Researcher: The target is a pectinesterase inhibitor domain-containing protein: MGLGNKFLAAFLASLALSIFSINPSSEAARVNSAVIGTTNSEFIKSSCQSTTYPHLCYTSLSSHASEIGADPELLARTALTVAVQGARSTSTCLVKMAAQSYNITRREAGAMHDCVEEMRDSVDQIRKSMEEMKELSGPRFEIIMSDVETWVSAALTDQDTCMDGFAGKALDGSLKAAVKLQIRKVAHLTSNALALINNFASSHH

The starting nanobody, numbered sequentially along its chain, is: QLQLVESGGGLVQAGGSMRLSCAASRNFPVTRMGWHRQAPGKQRELVAKIVGTYIRYADSVKGRFTISRDNTKNTVYLQMNSLKVEDTAVYYCAAADLQQRRRYWGQGTQVTVSS

This is the structural model for those sequences.
Amino acid sequence: MGLGNKFLAAFLASLALSIFSINPSSEAARVNSAVIGTTNSEFIKSSCQSTTYPHLCYTSLSSHASEIGADPELLARTALTVAVQGARSTSTCLVKMAAQSYNITRREAGAMHDCVEEMRDSVDQIRKSMEEMKELSGPRFEIIMSDVETWVSAALTDQDTCMDGFAGKALDGSLKAAVKLQIRKVAHLTSNALALINNFASSHH
Amino acid sequence: QLQLVESGGGLVQAGGSMRLSCAASRNFPVTRMGWHRQAPGKQRELVAKIVGTYIRYADSVKGRFTISRDNTKNTVYLQMNSLKVEDTAVYYCAAADLQQRRRYWGQGTQVTVSS
């Protein structure tokens, strides 16, 4: 009886209409689902503000909003998954370009060979990072996250090294342009994943 | 500016051993170091790379070569055992600044393996 009769009377009338009106748990569940979905997209968008490519960060992760929820660890792991998928796709594309490039110079062939090797290494390091994150535990958190940050950063550097092999006007042409396009896509995904991993590692302590 | 200085190359008989050293003029955040080689008429190839606890070897040198580093001296080593004539090459030290995403090369040291 501590609520006061006038407040309780108004509350019961309002409650019947606004809070628990016709199928209140069903209506509340639908509203809560929509709010949670919007909140999850807001979490991804807000988290992506710390990345170098915020629009790509959001568009590449927003389809996973329900899986990620508002969990920074799942956000970072999902970003790694997107990055490794991009890296594998890029690696496959570069291998095909190398195999189909019959009118390329010796310098272009050398640059392509180096780039294929760098991308294989890049894929491997991102994959190992994903495996390490599955082993996260309290006692091993710091060492795992240090390895993951190091390996994802090295994977990004491998992607940059691929492009450095095409430096110089002697390599200008359609092959360099096509490789640059492919590497830029995966480098942006990898950079965003690294930023989200750093944010997760920072927030855990 | 980062500088890499290789040492330890030279002439060695097949089956022999040799140790290469590469000193960096400064430490790197999240350091990555390694060795590449280029034989006459061939493309430069990775020999060994070390990034934190991650190590990778070229298939042709696995079990024979060992990469290691001394962070207190900013130095990376390549211990080469059971050397073969096909290991003859100029060996280059490589380092990467992972934060600035730049790669640096040494000037190279000749390793010649005689039969």

Modeller: All structures and changes in binding here are computed predictions, not measurements.

Researcher: What happens with binder tyrosine 54 to lysine in CDR2, plus leucine 98 to lysine in CDR3?

Modeller: The predicted effect is negative, so the starting design remains the current lead. Tyr54 hydrogen-bonds to target Asp121 and Asp124 and rests against Gln125, Lys128 and Trp151, while binder Leu98 covers target Ser153, Ala154 and Thr157. Lysines may replace that packing poorly, but this candidate cannot be placed reliably.

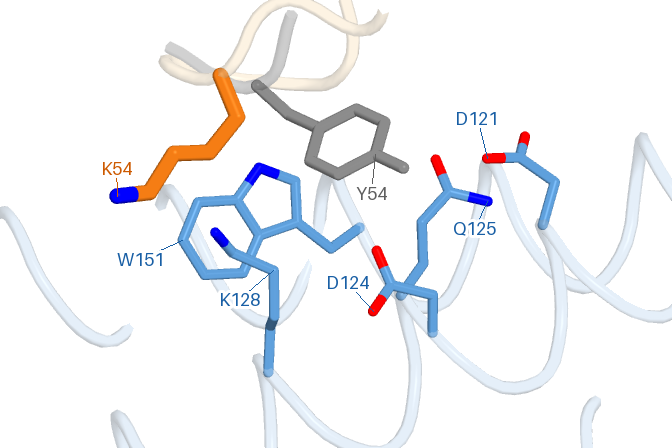
Tyrosine 54 to lysine, overlaid on the earlier pose, with the old side chain gray, the new orange, and target Asp121, Gln125 and Trp151 blue. In every panel, a dashed line is a polar contact in that particular model; the discussion ignores those that don't recur across predictions.

Researcher: And tyrosine 54 to tryptophan?

Modeller: That has a large positive predicted effect and gives a new lead. Trp54 keeps the hydrogen bond to target Asp124 and lies against Asp121, Gln125, Lys128 and Trp151. Its broader ring probably covers this helical surface better. Binder Lys49 also trades a salt bridge with target Asp158 for one with Glu118.

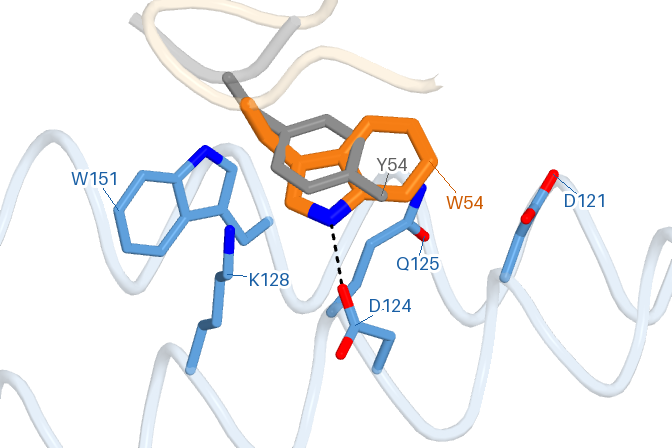
Tyrosine 54 to tryptophan, beside target Asp121, Asp124, Gln125, Lys128 and Trp151.

Researcher: What about arginine 56 to methionine in CDR2, with arginine 103 to aspartate in CDR3?

Modeller: The predicted effect is strongly negative. In the current lead, Arg56 forms salt bridges with target Glu117 and Asp121, and binder Arg103 touches target Thr161. No dependable pose emerges, but a more negative binder plausibly suits this acidic surface less well.

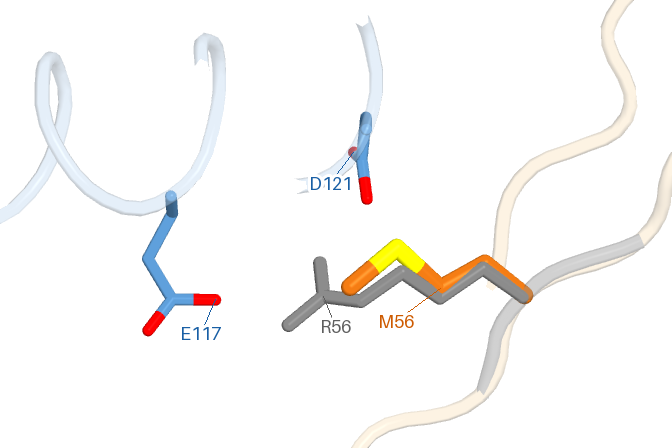
Arginine 56 to methionine, overlaid on the earlier pose near target Glu117 and Asp121.

Researcher: How does arginine 32 to methionine in CDR1 fare with arginine 102 to glutamine in CDR3?

Modeller: The prediction is positive, and both carry forward. Met32 gives up salt bridges to target Glu118 and Asp158 for nonpolar contact with Ala154, while binder Lys49 picks up target Asp158. Neither residue at binder position 102 makes steady contact, though the two substitutions' contributions cannot be separated.

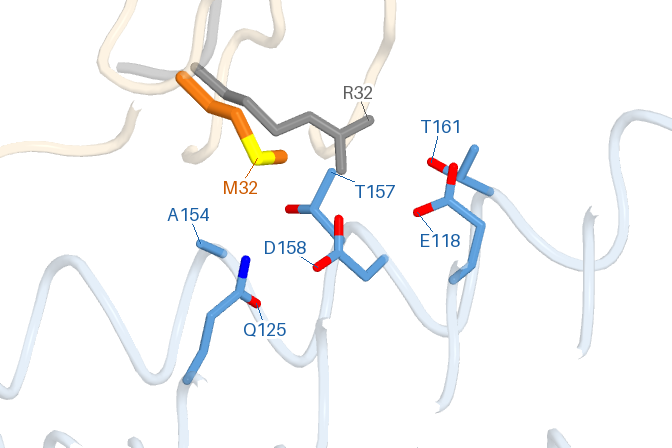
Arginine 32 to methionine, near target Glu118, Ala154 and Asp158.

Researcher: What does arginine 101 to phenylalanine do in CDR3?

Modeller: Its predicted effect is strongly negative. The ring still meets target Leu156 and Asp160 and reaches Ala187, but the Asp160 salt bridge disappears and the binder docks differently. A bulky ring may fit poorly in the original arrangement.

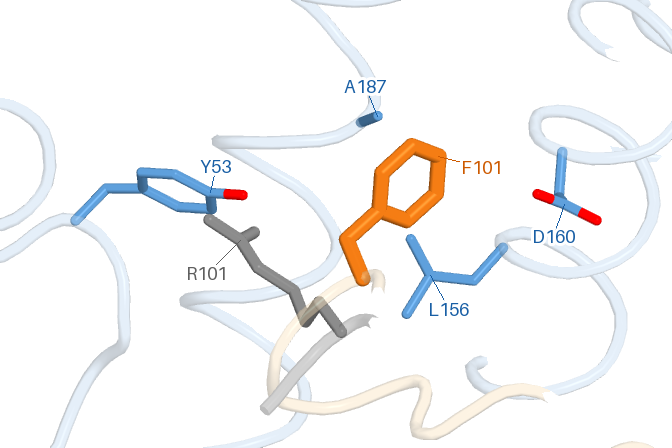
Arginine 101 to phenylalanine, with the old binder overlaid on the new pose, near target Leu156, Asp160 and Ala187.

Researcher: And valine 51 to isoleucine with tryptophan 54 to leucine, both in CDR2?

Modeller: Together they have a negative predicted effect. Ile51 retains valine's contacts with target Trp151 and Ala154 and adds Gln125. Binder Leu54 reaches only target Lys128 and Trp151, losing the Asp124 hydrogen bond. That smaller footprint is a plausible cause.

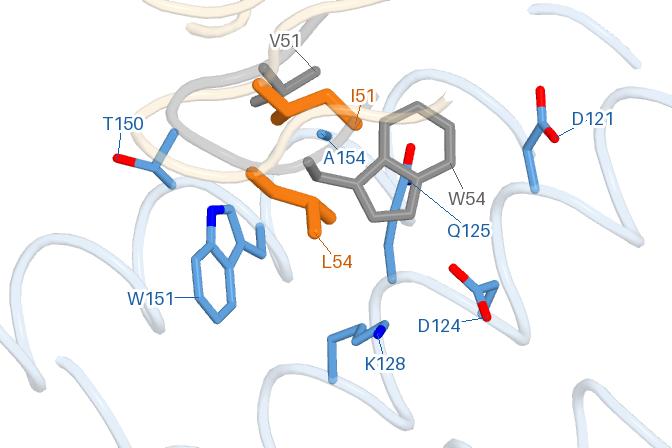
Valine 51 to isoleucine and tryptophan 54 to leucine, near target Gln125, Lys128, Trp151 and Ala154.

Researcher: What comes of aspartate 97 to isoleucine with glutamine 99 to asparagine, in CDR3?

Modeller: The predicted effect is positive, making this candidate the current lead. Neither old residue holds a steady contact. Asn99 now makes a backbone hydrogen bond with target Ser153 and another hydrogen bond with Asn198, while binder Ile97 only grazes target Ser153. The new bonds may help, as may removing a negative charge.

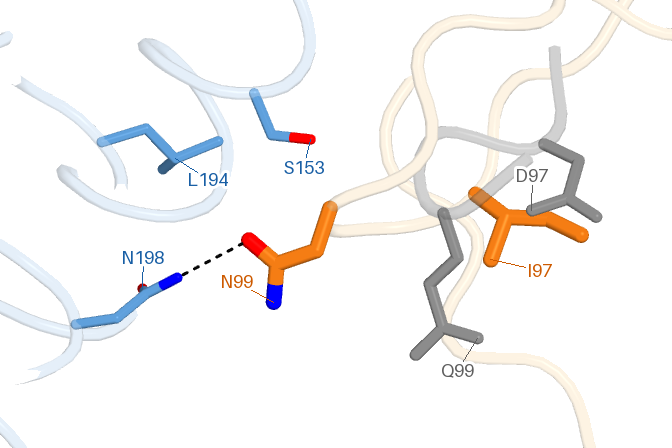
Aspartate 97 to isoleucine and glutamine 99 to asparagine, near target Ser153, Leu194 and Asn198.

Researcher: How about tryptophan 54 to serine?

Modeller: The prediction comes out negative. Serine hydrogen-bonds to target Lys128 but loses the ring's packing against Asp121, Gln125 and Lys128 and its bond to Asp124. A small polar group apparently cannot replace that coverage.

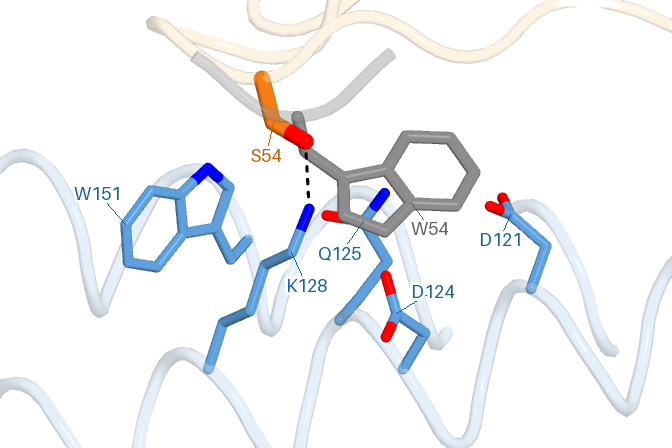
Tryptophan 54 to serine, beside target Asp121, Asp124, Gln125 and Lys128.

Researcher: And arginine 56 to asparagine, with glutamine 100 to threonine in CDR3?

Modeller: A large negative effect is predicted. Asn56 reduces the salt bridge with target Asp121 to a hydrogen bond, and binder Trp54 loses its bond to target Asp124. Binder position 100 keeps its backbone bond to target Thr157, so the lost charge is the likelier cause, though it is not isolated.

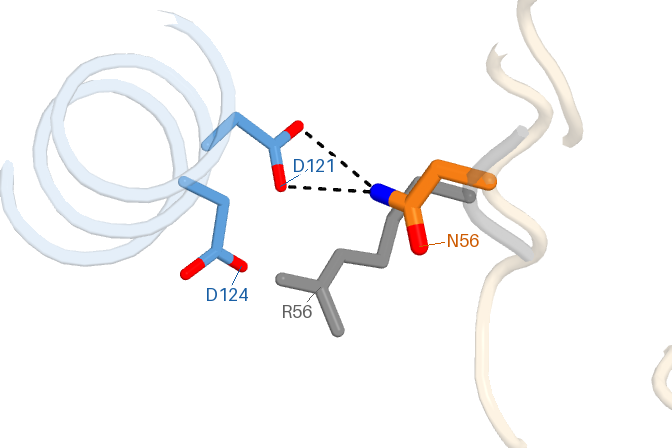
Arginine 56 to asparagine, near target Asp121 and Asp124.

Researcher: What about tryptophan 54 to leucine with leucine 98 to glutamine?

Modeller: The pair's predicted effect is strongly negative. Leu54 again touches only target Lys128 and Trp151. Binder Gln98 stays against target Glu149, where the leucine sits in the current lead, and adds a hydrogen bond to its backbone. That apparently cannot offset losing the ring and binder Lys49's salt bridge to target Glu118.

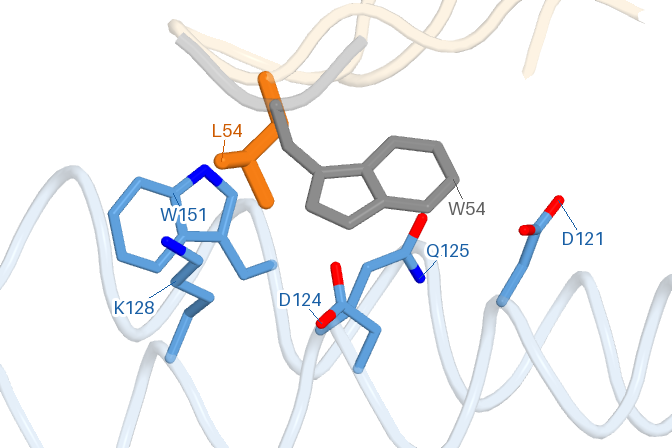
Tryptophan 54 to leucine, beside target Asp124, Lys128 and Trp151.

Researcher: What follows from threonine 31 to proline in CDR1, with arginine 103 to aspartate?

Modeller: The effect is predicted to be strongly negative. Thr31 rests on target Thr150, and binder Arg103 now pairs with target Glu118 and Asp158 and hydrogen-bonds to Thr161. Neither replacement makes lasting contact. Those acids may repel aspartate, and proline may distort CDR1.

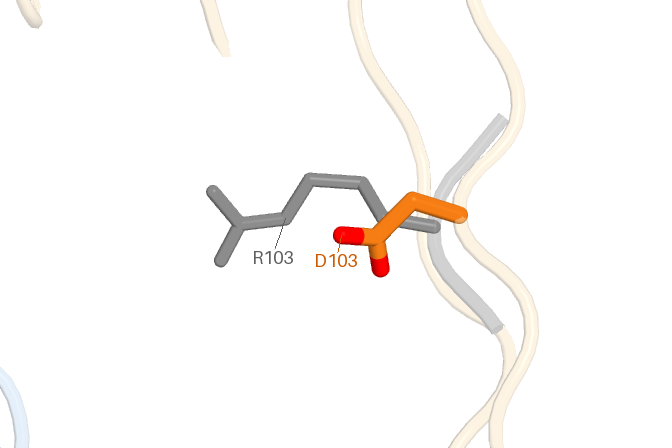
Arginine 103 to aspartate, with the old binder overlaid on the new pose and no target residue close enough to draw.

Researcher: And arginine 103 to glutamine alone?

Modeller: The predicted effect is roughly neutral, and the lead keeps arginine. Glutamine loses both salt bridges but preserves the hydrogen bond to target Thr161 and touches Thr157. Positive charge therefore seems dispensable here.

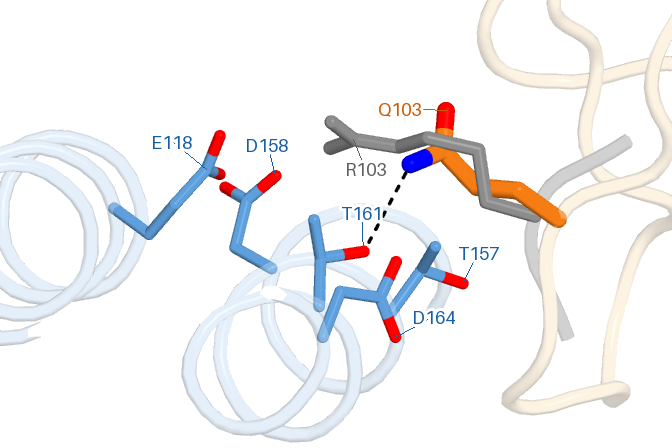
Arginine 103 to glutamine, near target Glu118, Thr157, Asp158 and Thr161.

Researcher: How does valine 51 to lysine fare?

Modeller: It has a large negative predicted effect. Valine nestles against target Thr150, Trp151 and Ala154, with a backbone hydrogen bond to Trp151. Lysine gains a salt bridge to target Asp158 but leaves Thr150 and Trp151. This spot seems to prefer compact nonpolar packing to another charge pair.

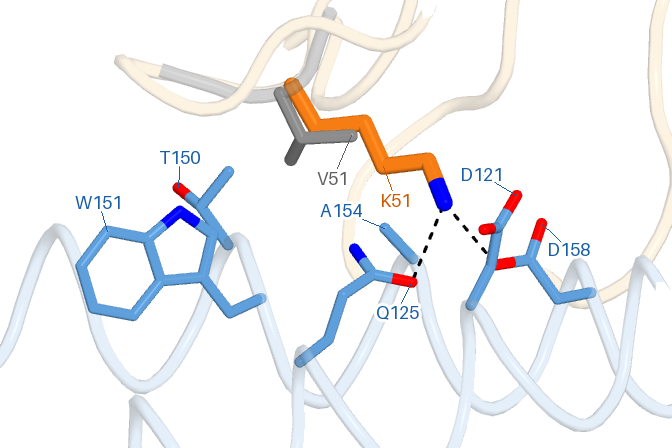
Valine 51 to lysine, near target Thr150, Trp151, Ala154 and Asp158.

Researcher: What about alanine 96 to arginine in CDR3?

Modeller: The prediction is strongly negative. Arginine keeps alanine's contact with target Thr157 and adds bonds to Asp158 and Thr161. However, binder Lys49 loses target Asp158, and binder Thr31 and Val51 lose target Thr150. The long side chain probably crowds out existing interactions.

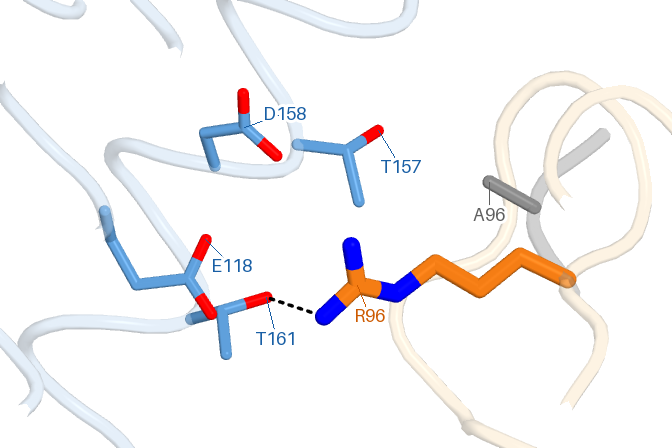
Alanine 96 to arginine, near target Glu118, Thr157, Asp158 and Thr161.

Researcher: And arginine 56 to alanine with asparagine 99 to isoleucine?

Modeller: Their predicted effect is strongly negative. Alanine cannot form the salt bridge to target Asp121, and isoleucine lacks the amide for bonding to target Asn198. Either loss could matter, but the candidate's placement is too uncertain to say.

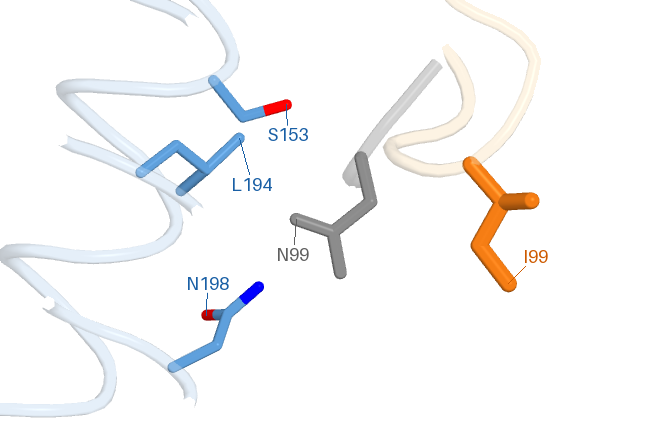
Asparagine 99 to isoleucine, near target Ser153, Leu194 and Asn198.

Researcher: What happens with threonine 31 to histidine plus asparagine 99 to serine?

Modeller: A strongly negative effect is predicted. His31 exchanges target Thr150 for Ser153 and Ala154, while binder Ser99 loses the bonds to target Ser153 and Asn198. The binder shifts, and its Ala96 and Leu98 lose their packing, suggesting that the pair unseats CDR3.

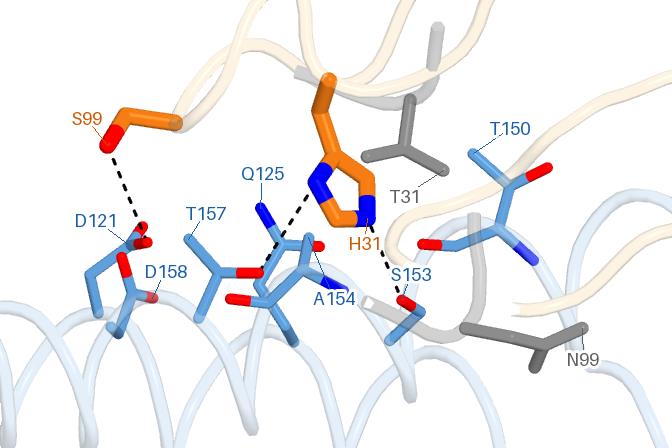
Threonine 31 to histidine and asparagine 99 to serine, near target Thr150, Ser153 and Ala154.

Researcher: How about arginine 101 to proline?

Modeller: The predicted effect is positive, and proline joins the current lead. It gives up arginine's hydrogen bond to target Tyr53 and salt bridge to Asp160, but still lies against Leu156 and Asp160 and gains a backbone hydrogen bond to Thr157. Binder Asn99 also reaches target Leu194. Proline may hold the loop in a suitable shape.

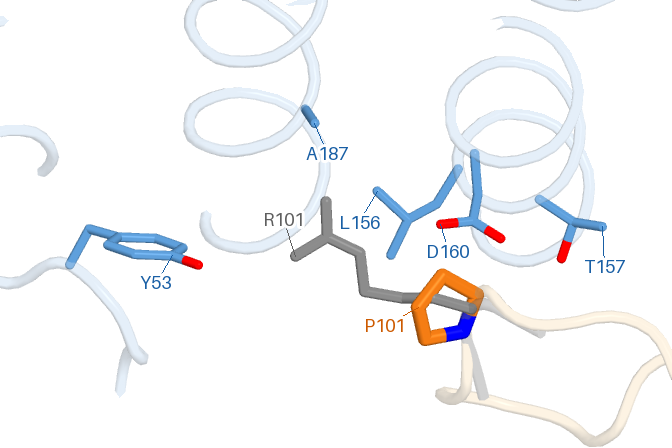
Arginine 101 to proline, near target Tyr53, Leu156, Thr157 and Asp160.

Researcher: And methionine 32 to lysine with leucine 98 to glutamine?

Modeller: That combination is negative in the prediction. Met32 only brushes target Thr157, whereas lysine forms salt bridges with Glu118 and Asp158. Binder Gln98 swaps packing against target Glu149 for a hydrogen bond to its backbone. These contacts do not explain the decline, though stripping water from polar groups can cost more than their bonds repay.

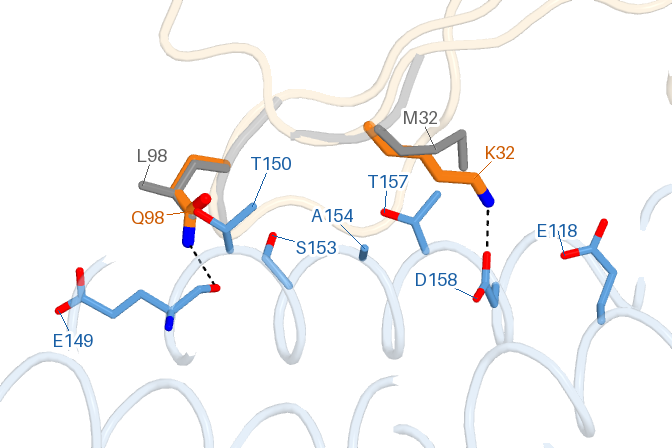
Methionine 32 to lysine and leucine 98 to glutamine, near target Glu118, Glu149 and Asp158.

Researcher: Which candidate is best overall?

Modeller: The one combining arginine 32 to methionine, tyrosine 54 to tryptophan, aspartate 97 to isoleucine, glutamine 99 to asparagine, arginine 101 to proline and arginine 102 to glutamine. Against the start, the predicted effect is strongly positive, and the interface is confidently modelled.

Its sequence is: QLQLVESGGGLVQAGGSMRLSCAASRNFPVTMMGWHRQAPGKQRELVAKIVGTWIRYADSVKGRFTISRDNTKNTVYLQMNSLKVEDTAVYYCAAAILNQPQRYWGQGTQVTVSS

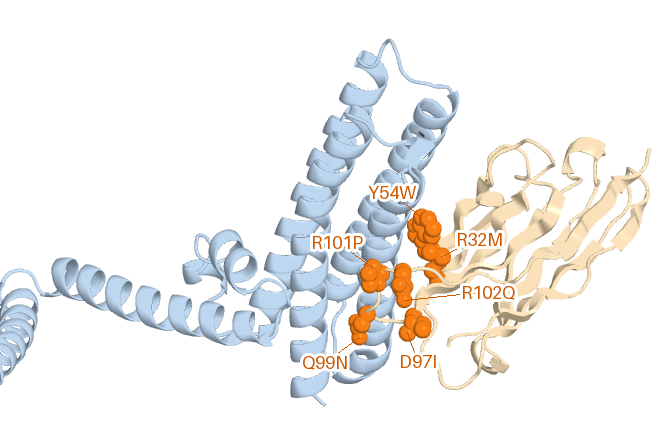
The whole final complex, with the target pale blue, the binder pale orange and side chains that differ from the start as orange spheres.

Researcher: What does this target want from a binder?

Modeller: The predictions favor close packing on its acidic helices, with positive charge in selected places. In CDR2, that means a broad aromatic at 54, preferably tryptophan, over target Asp121, Gln125 and Lys128, and a compact nonpolar residue at 51 against target Trp151 and Ala154. Binder Lys49 and Arg56 supply the charge for target Glu118 and Asp121, although the lysine is never varied and the arginine never varied alone.

In CDR3, they favor a small residue at 96, asparagine at 99 toward target Ser153 and Asn198, and proline at 101 beside target Leu156 and Thr157. Binder position 103 accepts arginine or glutamine, both hydrogen-bonding to target Thr161. Support for binder Thr31, Met32, Leu98 and Asn99 comes only from paired substitutions.

They disfavor smaller, nonaromatic residues at binder position 54, phenylalanine at 101 and probably aspartate at 103. Extra salt bridges are no guarantee either: candidates adding positive charge at 32, 51 or 96 all reach target Asp158, yet all are predicted to fare worse.